# Fitting a helical minibinder to holo-[acyl-carrier-protein] synthase

How does a helix grip a β-sheet on which greasy side chains lie among hydroxyls and amides? Covering the hydrocarbon is favorable, but covering a polar group takes away its water, and the binder has to balance the two. That was the problem posed by this site on a bacterial holo-[acyl-carrier-protein] synthase. Every structure and outcome here is a computed prediction, and none was checked by experiment.

Here is the target: MIKGIGLDIVEINRLAHVLSRQPRLPERILTLNEQDIFHALSEKRQLEFLAGRFAAKEAFAKAYGTGIGRHLSFHDIEIQKDEHGKPFIKSEKTKDDQVHVSITHTKEYAAAQVLIERLSS

And here is the starting binder, 85 residues long: SGELEKELEELLKDPRGSEKAKLIAEKMFDMLQIAHENGINLQKVAKYQKANIEEYKKKMSPKEAEFLDKVEEFLEKVAERLEKQ

This is the structural model for those sequences.
Amino acid sequence: MIKGIGLDIVEINRLAHVLSRQPRLPERILTLNEQDIFHALSEKRQLEFLAGRFAAKEAFAKAYGTGIGRHLSFHDIEIQKDEHGKPFIKSEKTKDDQVHVSITHTKEYAAAQVLIERLSS
Amino acid sequence: SGELEKELEELLKDPRGSEKAKLIAEKMFDMLQIAHENGINLQKVAKYQKANIEEYKKKMSPKEAEFLDKVEEFLEKVAERLEKQ
Repeated sequence: MIKGIGLDIVEINRLAHVLSRQPRLPERILTLNEQDIFHALSEKRQLEFLAGRFAAKEAFAKAYGTGIGRHLSFHDIEIQKDEHGKPFIKSEKTKDDQVHVSITHTKEYAAAQVLIERLSS
Repeated sequence: SGELEKELEELLKDPRGSEKAKLIAEKMFDMLQIAHENGINLQKVAKYQKANIEEYKKKMSPKEAEFLDKVEEFLEKVAERLEKQ
């Protein structure tokens, strides 16, 4: 049973402007594990990584149905990669669900779609 | 199949589509394939995708909105053809 589907598109230059004024932005969006990966990247790849994770987490929040807020934080959502480099989402909020994610980057945008599927209970 | 991917490539050549609108098409196509691989109801996926596209159309130019109408038609076609496989 489909619980929800969300899509989000992030303009990378707009995110860069926010980051320049809010240097703590990565800490606000990324989990500790994701921050470790982020800090190992070049500045250009850091921006692309942050944009992709932000788009994926916003898409997840839309699929979850609450948006980011009191019931769901950015830190509740972690994007990891499997053995083939395919992204997946880990969250205690969806421990009983199957979550599907697709992330794409271009020069100007990062885009993500998330589908949350309720496993039968 | 590779046929649907070629049809997507042709859709993405439409000059009415901005980069943002083309990303919507690509992500939604990918999600239909993911949903199919996982046995998820594709008609329900397409219904959610249509609702999402209609929200984006409100924020786009008339030409981009026309392109997104074609995207909706394409995604419904993809869902139908994948279910017959």

The binder's second helix lay across the sheet, with Glu19 at the target's Thr106–Glu108 loop and Leu23, Lys27, Met31 and Ile34 following along the strands. Its third helix covered the neighboring strand, where the target presented Ile2, Ile5, Leu7 and Ile9. Each variant was made from the best design so far, which I'll call the current lead.

## The loop and the strands beside it

The first variant, E19D+L23H+Y48L, was predicted to bind far worse than the start. The shorter Asp19 lost the hydrogen bond to target Thr106 while staying near the like charge of Glu108. His23 only grazed target Thr106, Tyr109 and Ala111, against which leucine had nestled, and Leu48 kept hold of target Ile2 and Ile5. With three edits together, we cannot assign the blame.

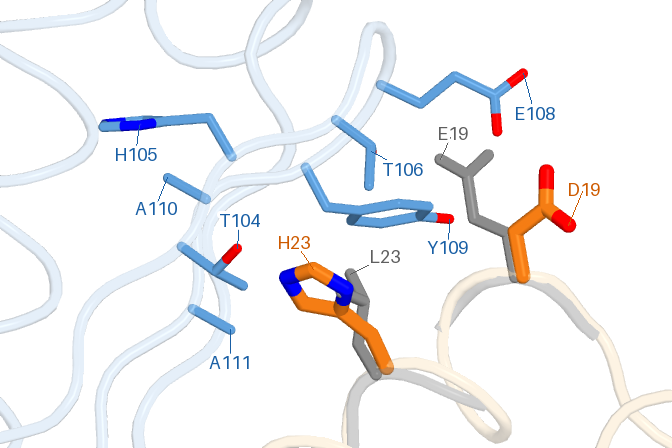
L23H and E19D near target Thr106, Glu108, Tyr109 and Ala111, with old side chains gray, new ones orange and target residues blue. Dashes in these pictures mark polar contacts in a single prediction; some don't hold up in repeat predictions, and the text doesn't count them.

With E19A, computed binding stayed about level, and the start remained the current lead. Alanine gave up the hydrogen bond to target Thr106 and most of the contact with Tyr109, but it also removed a negative charge beside Glu108. Perhaps those effects canceled, or perhaps neither mattered much.

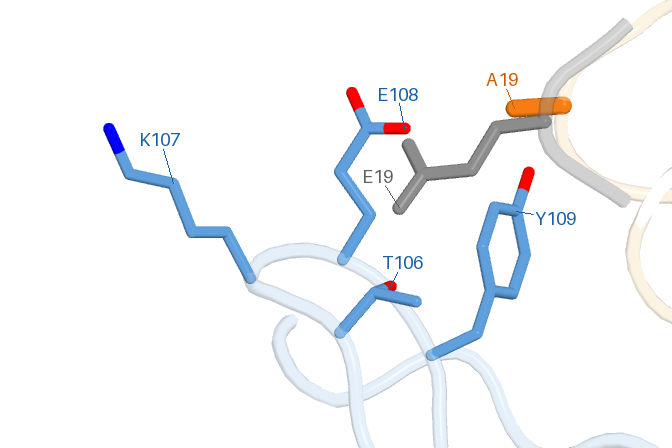
E19A beside target Thr106, Lys107, Glu108 and Tyr109.

L23A sent computed binding sharply down. Where leucine had rested against target Thr106, Tyr109 and Ala111, the methyl group scarcely reached Ala111, and binder Glu19 lost its hydrogen bond too. This single edit suggests that the hollow beside the loop needed more hydrocarbon than alanine could supply.

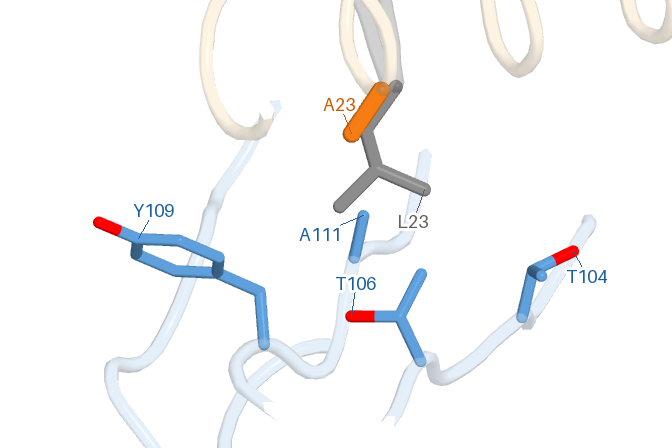
L23A facing target Thr104, Thr106, Tyr109 and Ala111.

## Across the face of the sheet

N52Q, on the third helix, made no real difference to predicted binding. Asparagine had only brushed the sheet, whereas the longer glutamine formed hydrogen bonds to target Gln113 and the backbone of Ile5. New hydrogen bonds may merely repay the cost of removing water, and the edit was not kept.

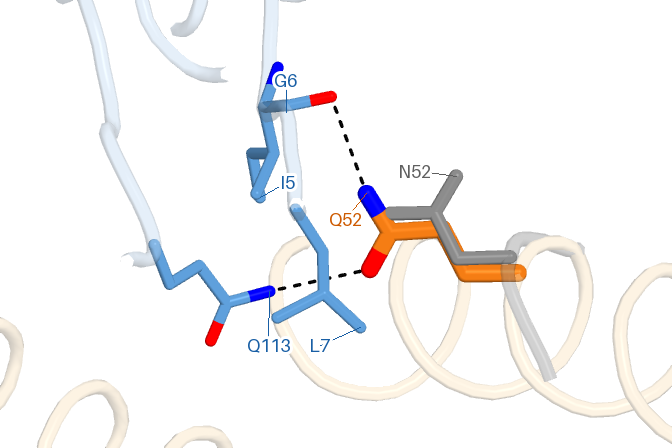
N52Q with target Ile5, Gly6, Leu7 and Gln113.

E19W+I24L+V45L was predicted to bind much worse. Trp19 still touched target Tyr109 but lost the bond to Thr106. The two leucines kept their predecessors' target partners, Leu7 and Ile9 for position 24 and Ile5 for position 45, while binder Tyr48 slipped off target Gly4. These modest changes don't explain so large a drop.

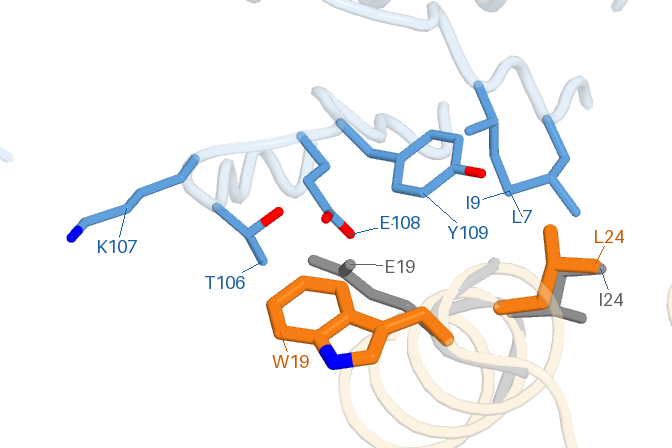
E19W and I24L near target Leu7, Ile9, Thr106 and Tyr109.

Computed binding went up with K27V, which became the current lead. In the middle of the second helix, lysine had hydrogen-bonded to target Ser102 and Thr104. Valine gave up both bonds and sat against Ser102 and Ala112. Around it, binder Leu23, Met28 and Asp30 gained contacts with target His105, Gln113 and Ser102, respectively. My reading is that a compact, uncharged side chain was cheaper to bury and let the helix settle.

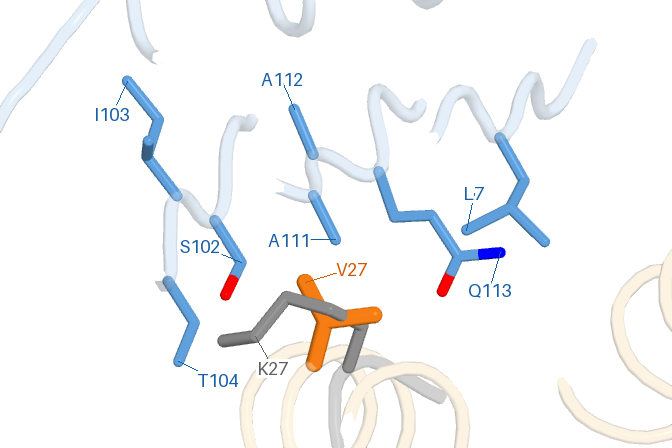
K27V over target Ser102, Thr104, Ala111 and Ala112.

Against that new lead, L23F was predicted to bind far worse. The ring met the same target residues as leucine, from Thr104 to Thr106 and Tyr109 to Ala111, but binder Val27 lost touch with target Ser102 and Ala112. The bulkier side chain may have propped the next helical turn off the sheet.

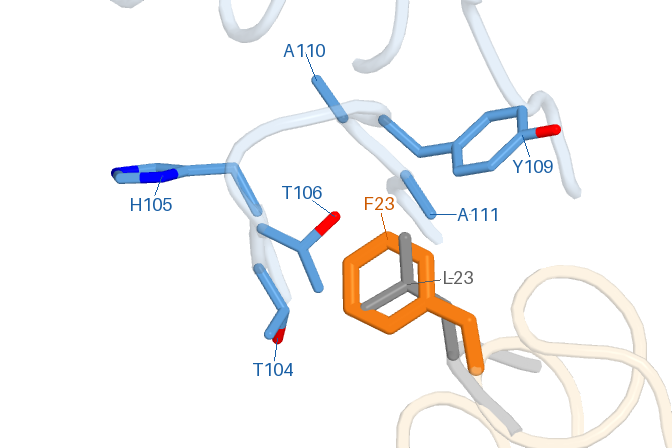
L23F among target Thr104, His105, Thr106, Tyr109 and Ala111.

Next came L23I+Y48L+N52L, and computed binding rose. Ile23 kept leucine's partners and also reached target Ile9. Leu48 held target Ile2 and Ile5, while Leu52 exchanged asparagine's contact with Leu7 and hydrogen bond to Gln113 for a nonpolar contact with Ile5. Binder Glu19 gained a bond to the backbone of target Lys107, although binder Ile24 and Val45 lost some packing. A closer hydrophobic fit is plausible, but no single edit can take the credit. All three joined K27V in the current lead.

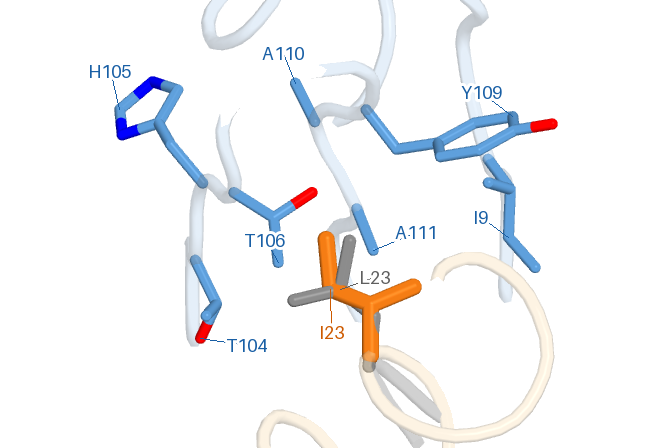
L23I with target Ile9, Thr104, Thr106, Tyr109 and Ala111.

E26Y+V27Q+I34G drove computed binding a long way down. Tyr26 touched target Thr104 as glutamate had, and Gln27 restored hydrogen bonds to Ser102 and Thr104. Gly34 abandoned isoleucine's contacts with target His100 and Ser102. The cost could have come from that lost packing, from glycine's tendency to loosen a helix, or from burying a polar group at position 27.

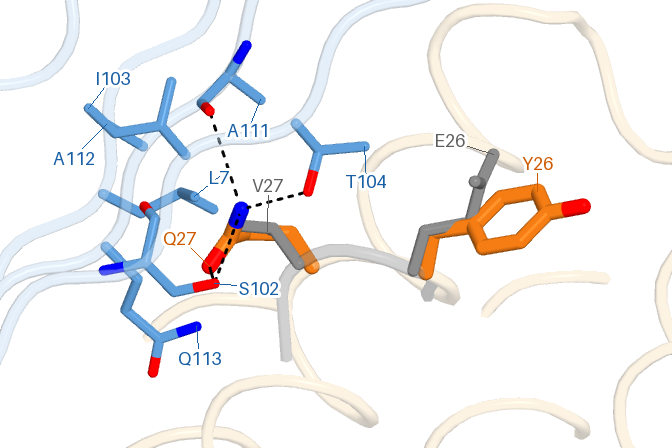
V27Q and E26Y above target Ser102, Thr104, Ala111 and Ala112.

## The target's N-terminal strand

Y56E was predicted to bind about as well as the current lead, and was not adopted. On the third helix, tyrosine had covered target Leu7 and Ile9, and glutamate retained only Leu7. Tolerance of a charge here suggests a position at the edge of the interface, still open to water.

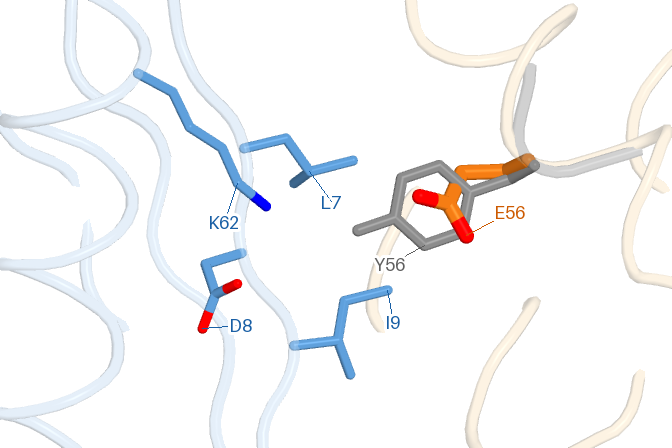
Y56E near target Leu7, Asp8, Ile9 and Lys62.

Computed binding held steady with L48I. Both isomers lay against target Ile2 and Ile5, so this greasy patch seemed indifferent to where the side chain branched. Leucine stayed.

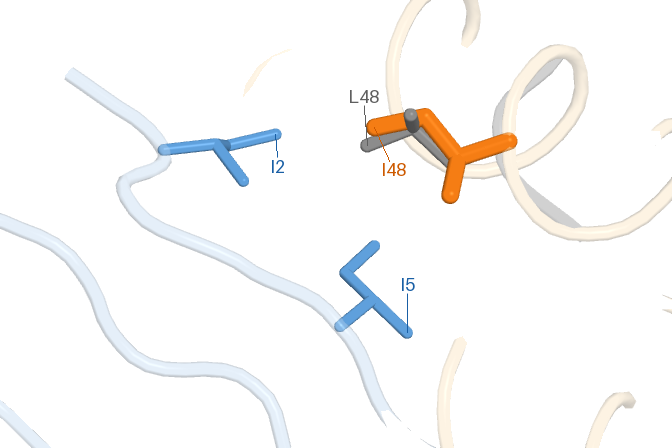
L48I against target Ile2 and Ile5.

## The hollow beside the loop

I23E was predicted to bind worse. Glutamate made hydrogen bonds to target Thr104 and the backbone of Thr106, but gave up isoleucine's contacts with Ile9, Tyr109, Ala110 and Ala111. Binder Glu19 also lost its bonds to the loop backbone. The new polar contacts apparently could not pay for the lost packing and a partly buried charge.

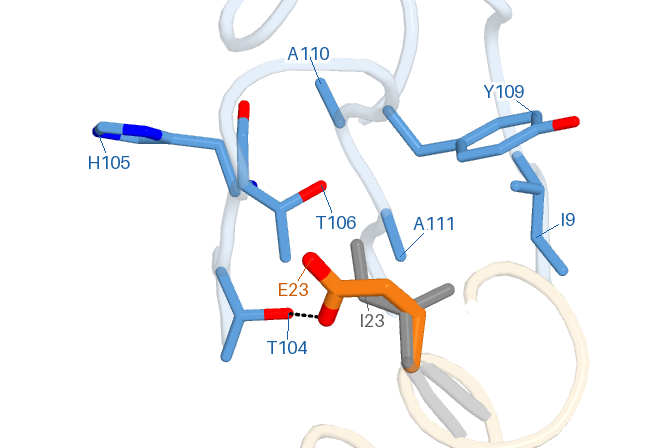
I23E among target Ile9, Thr104, His105, Thr106 and Tyr109.

For E19W+I23L+L48F, computed binding fell steeply. Trp19 kept only target Tyr109, losing glutamate's hydrogen bonds along the loop. Leu23 no longer reached target Ile9 or Ala110, and Phe48 stayed on Ile2 and Ile5. Tryptophan at position 19 had now appeared in two poor variants, but always with other edits, so its role remained uncertain.

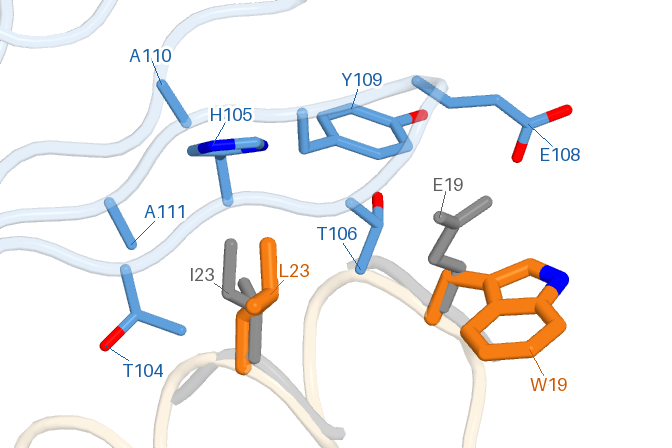
I23L and E19W beside target Thr106, Glu108, Tyr109 and Ala110.

## From the rim of the site to the loop

Y56A left predicted binding essentially unchanged, and the current lead stood. Alanine made no lasting contact where tyrosine had covered target Leu7 and Ile9. Taken with Y56E, this suggests that a ring can touch the target and still contribute little.

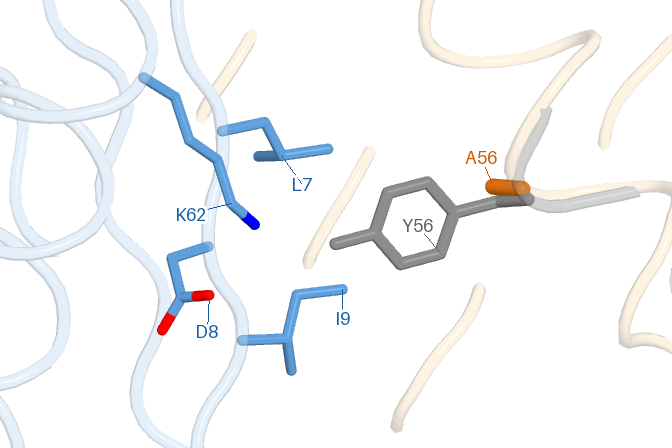
Y56A with target Leu7, Asp8, Ile9 and Lys62.

M31F also came out about even in computed binding. Like methionine, phenylalanine lay over target His100, Val101, Gln113 and Leu115, but it traded Val114 for Ser102, and binder Met28, Asp30 and Ile34 each lost some contact. Whatever the ring gained may have come at its neighbors' expense. Methionine was retained.

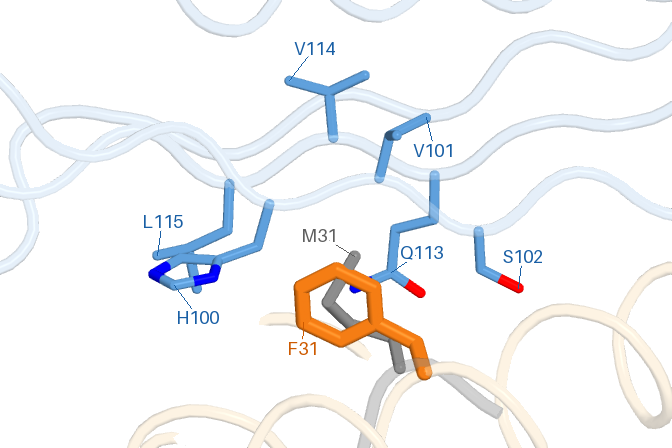
M31F over target His100, Ser102, Gln113 and Leu115.

With I23V, predicted binding was much the same, so isoleucine stayed. Valine touched only target Thr104, Thr106 and Ala111, while binder Val27 picked up Thr104. A small branched hydrocarbon appeared to be enough here, which argues that the reach to target Ile9 was dispensable.

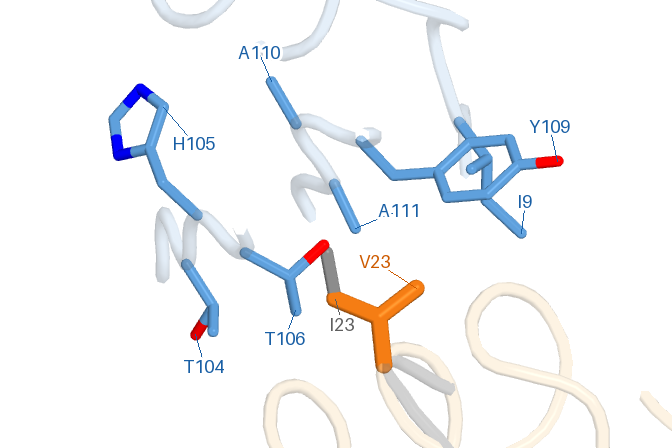
I23V facing target Ile9, Thr104, Thr106 and Ala111.

## The interface as a whole

The best design overall carried L23I+K27V+Y48L+N52L. It was predicted to bind far better than the start, with a confidently modeled interface.

Here is its sequence: SGELEKELEELLKDPRGSEKAKIIAEVMFDMLQIAHENGINLQKVAKLQKALIEEYKKKMSPKEAEFLDKVEEFLEKVAERLEKQ

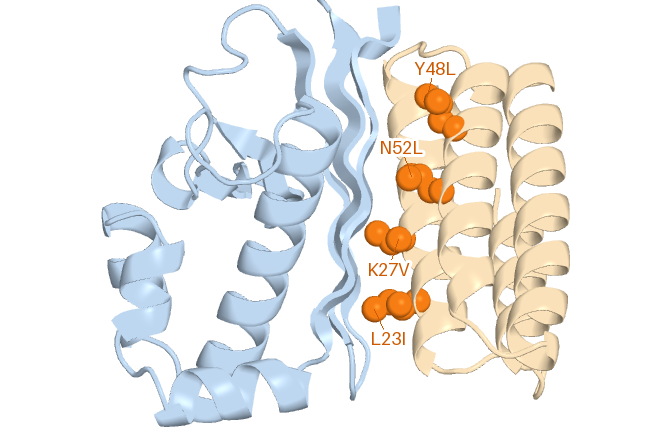
The final complex, with the target pale blue, the binder pale orange and side chains that differ from the start as orange spheres.

So what does this target want from a binder? The predictions favor compact hydrophobic side chains at binder positions 23 and 27, where single edits mattered most. Position 23 suited isoleucine or valine, with leucine workable, while alanine seemed too small, phenylalanine too large and glutamate too polar. Position 27 favored valine over lysine, despite the target hydroxyls nearby.

Farther along, position 31 accepted methionine or phenylalanine. Leucines at 48 and 52 suited the patch formed by target Ile2 and Ile5, though their benefit was never isolated, and isoleucine served equally at 48. Positions 19 and 56 both tolerated alanine. Tryptophan at 19 and glycine at 34 deserve caution, on the evidence of combined edits only. Above all, the predictions favor a snug nonpolar fit along the sheet, and argue against trading that fit for extra hydrogen bonds.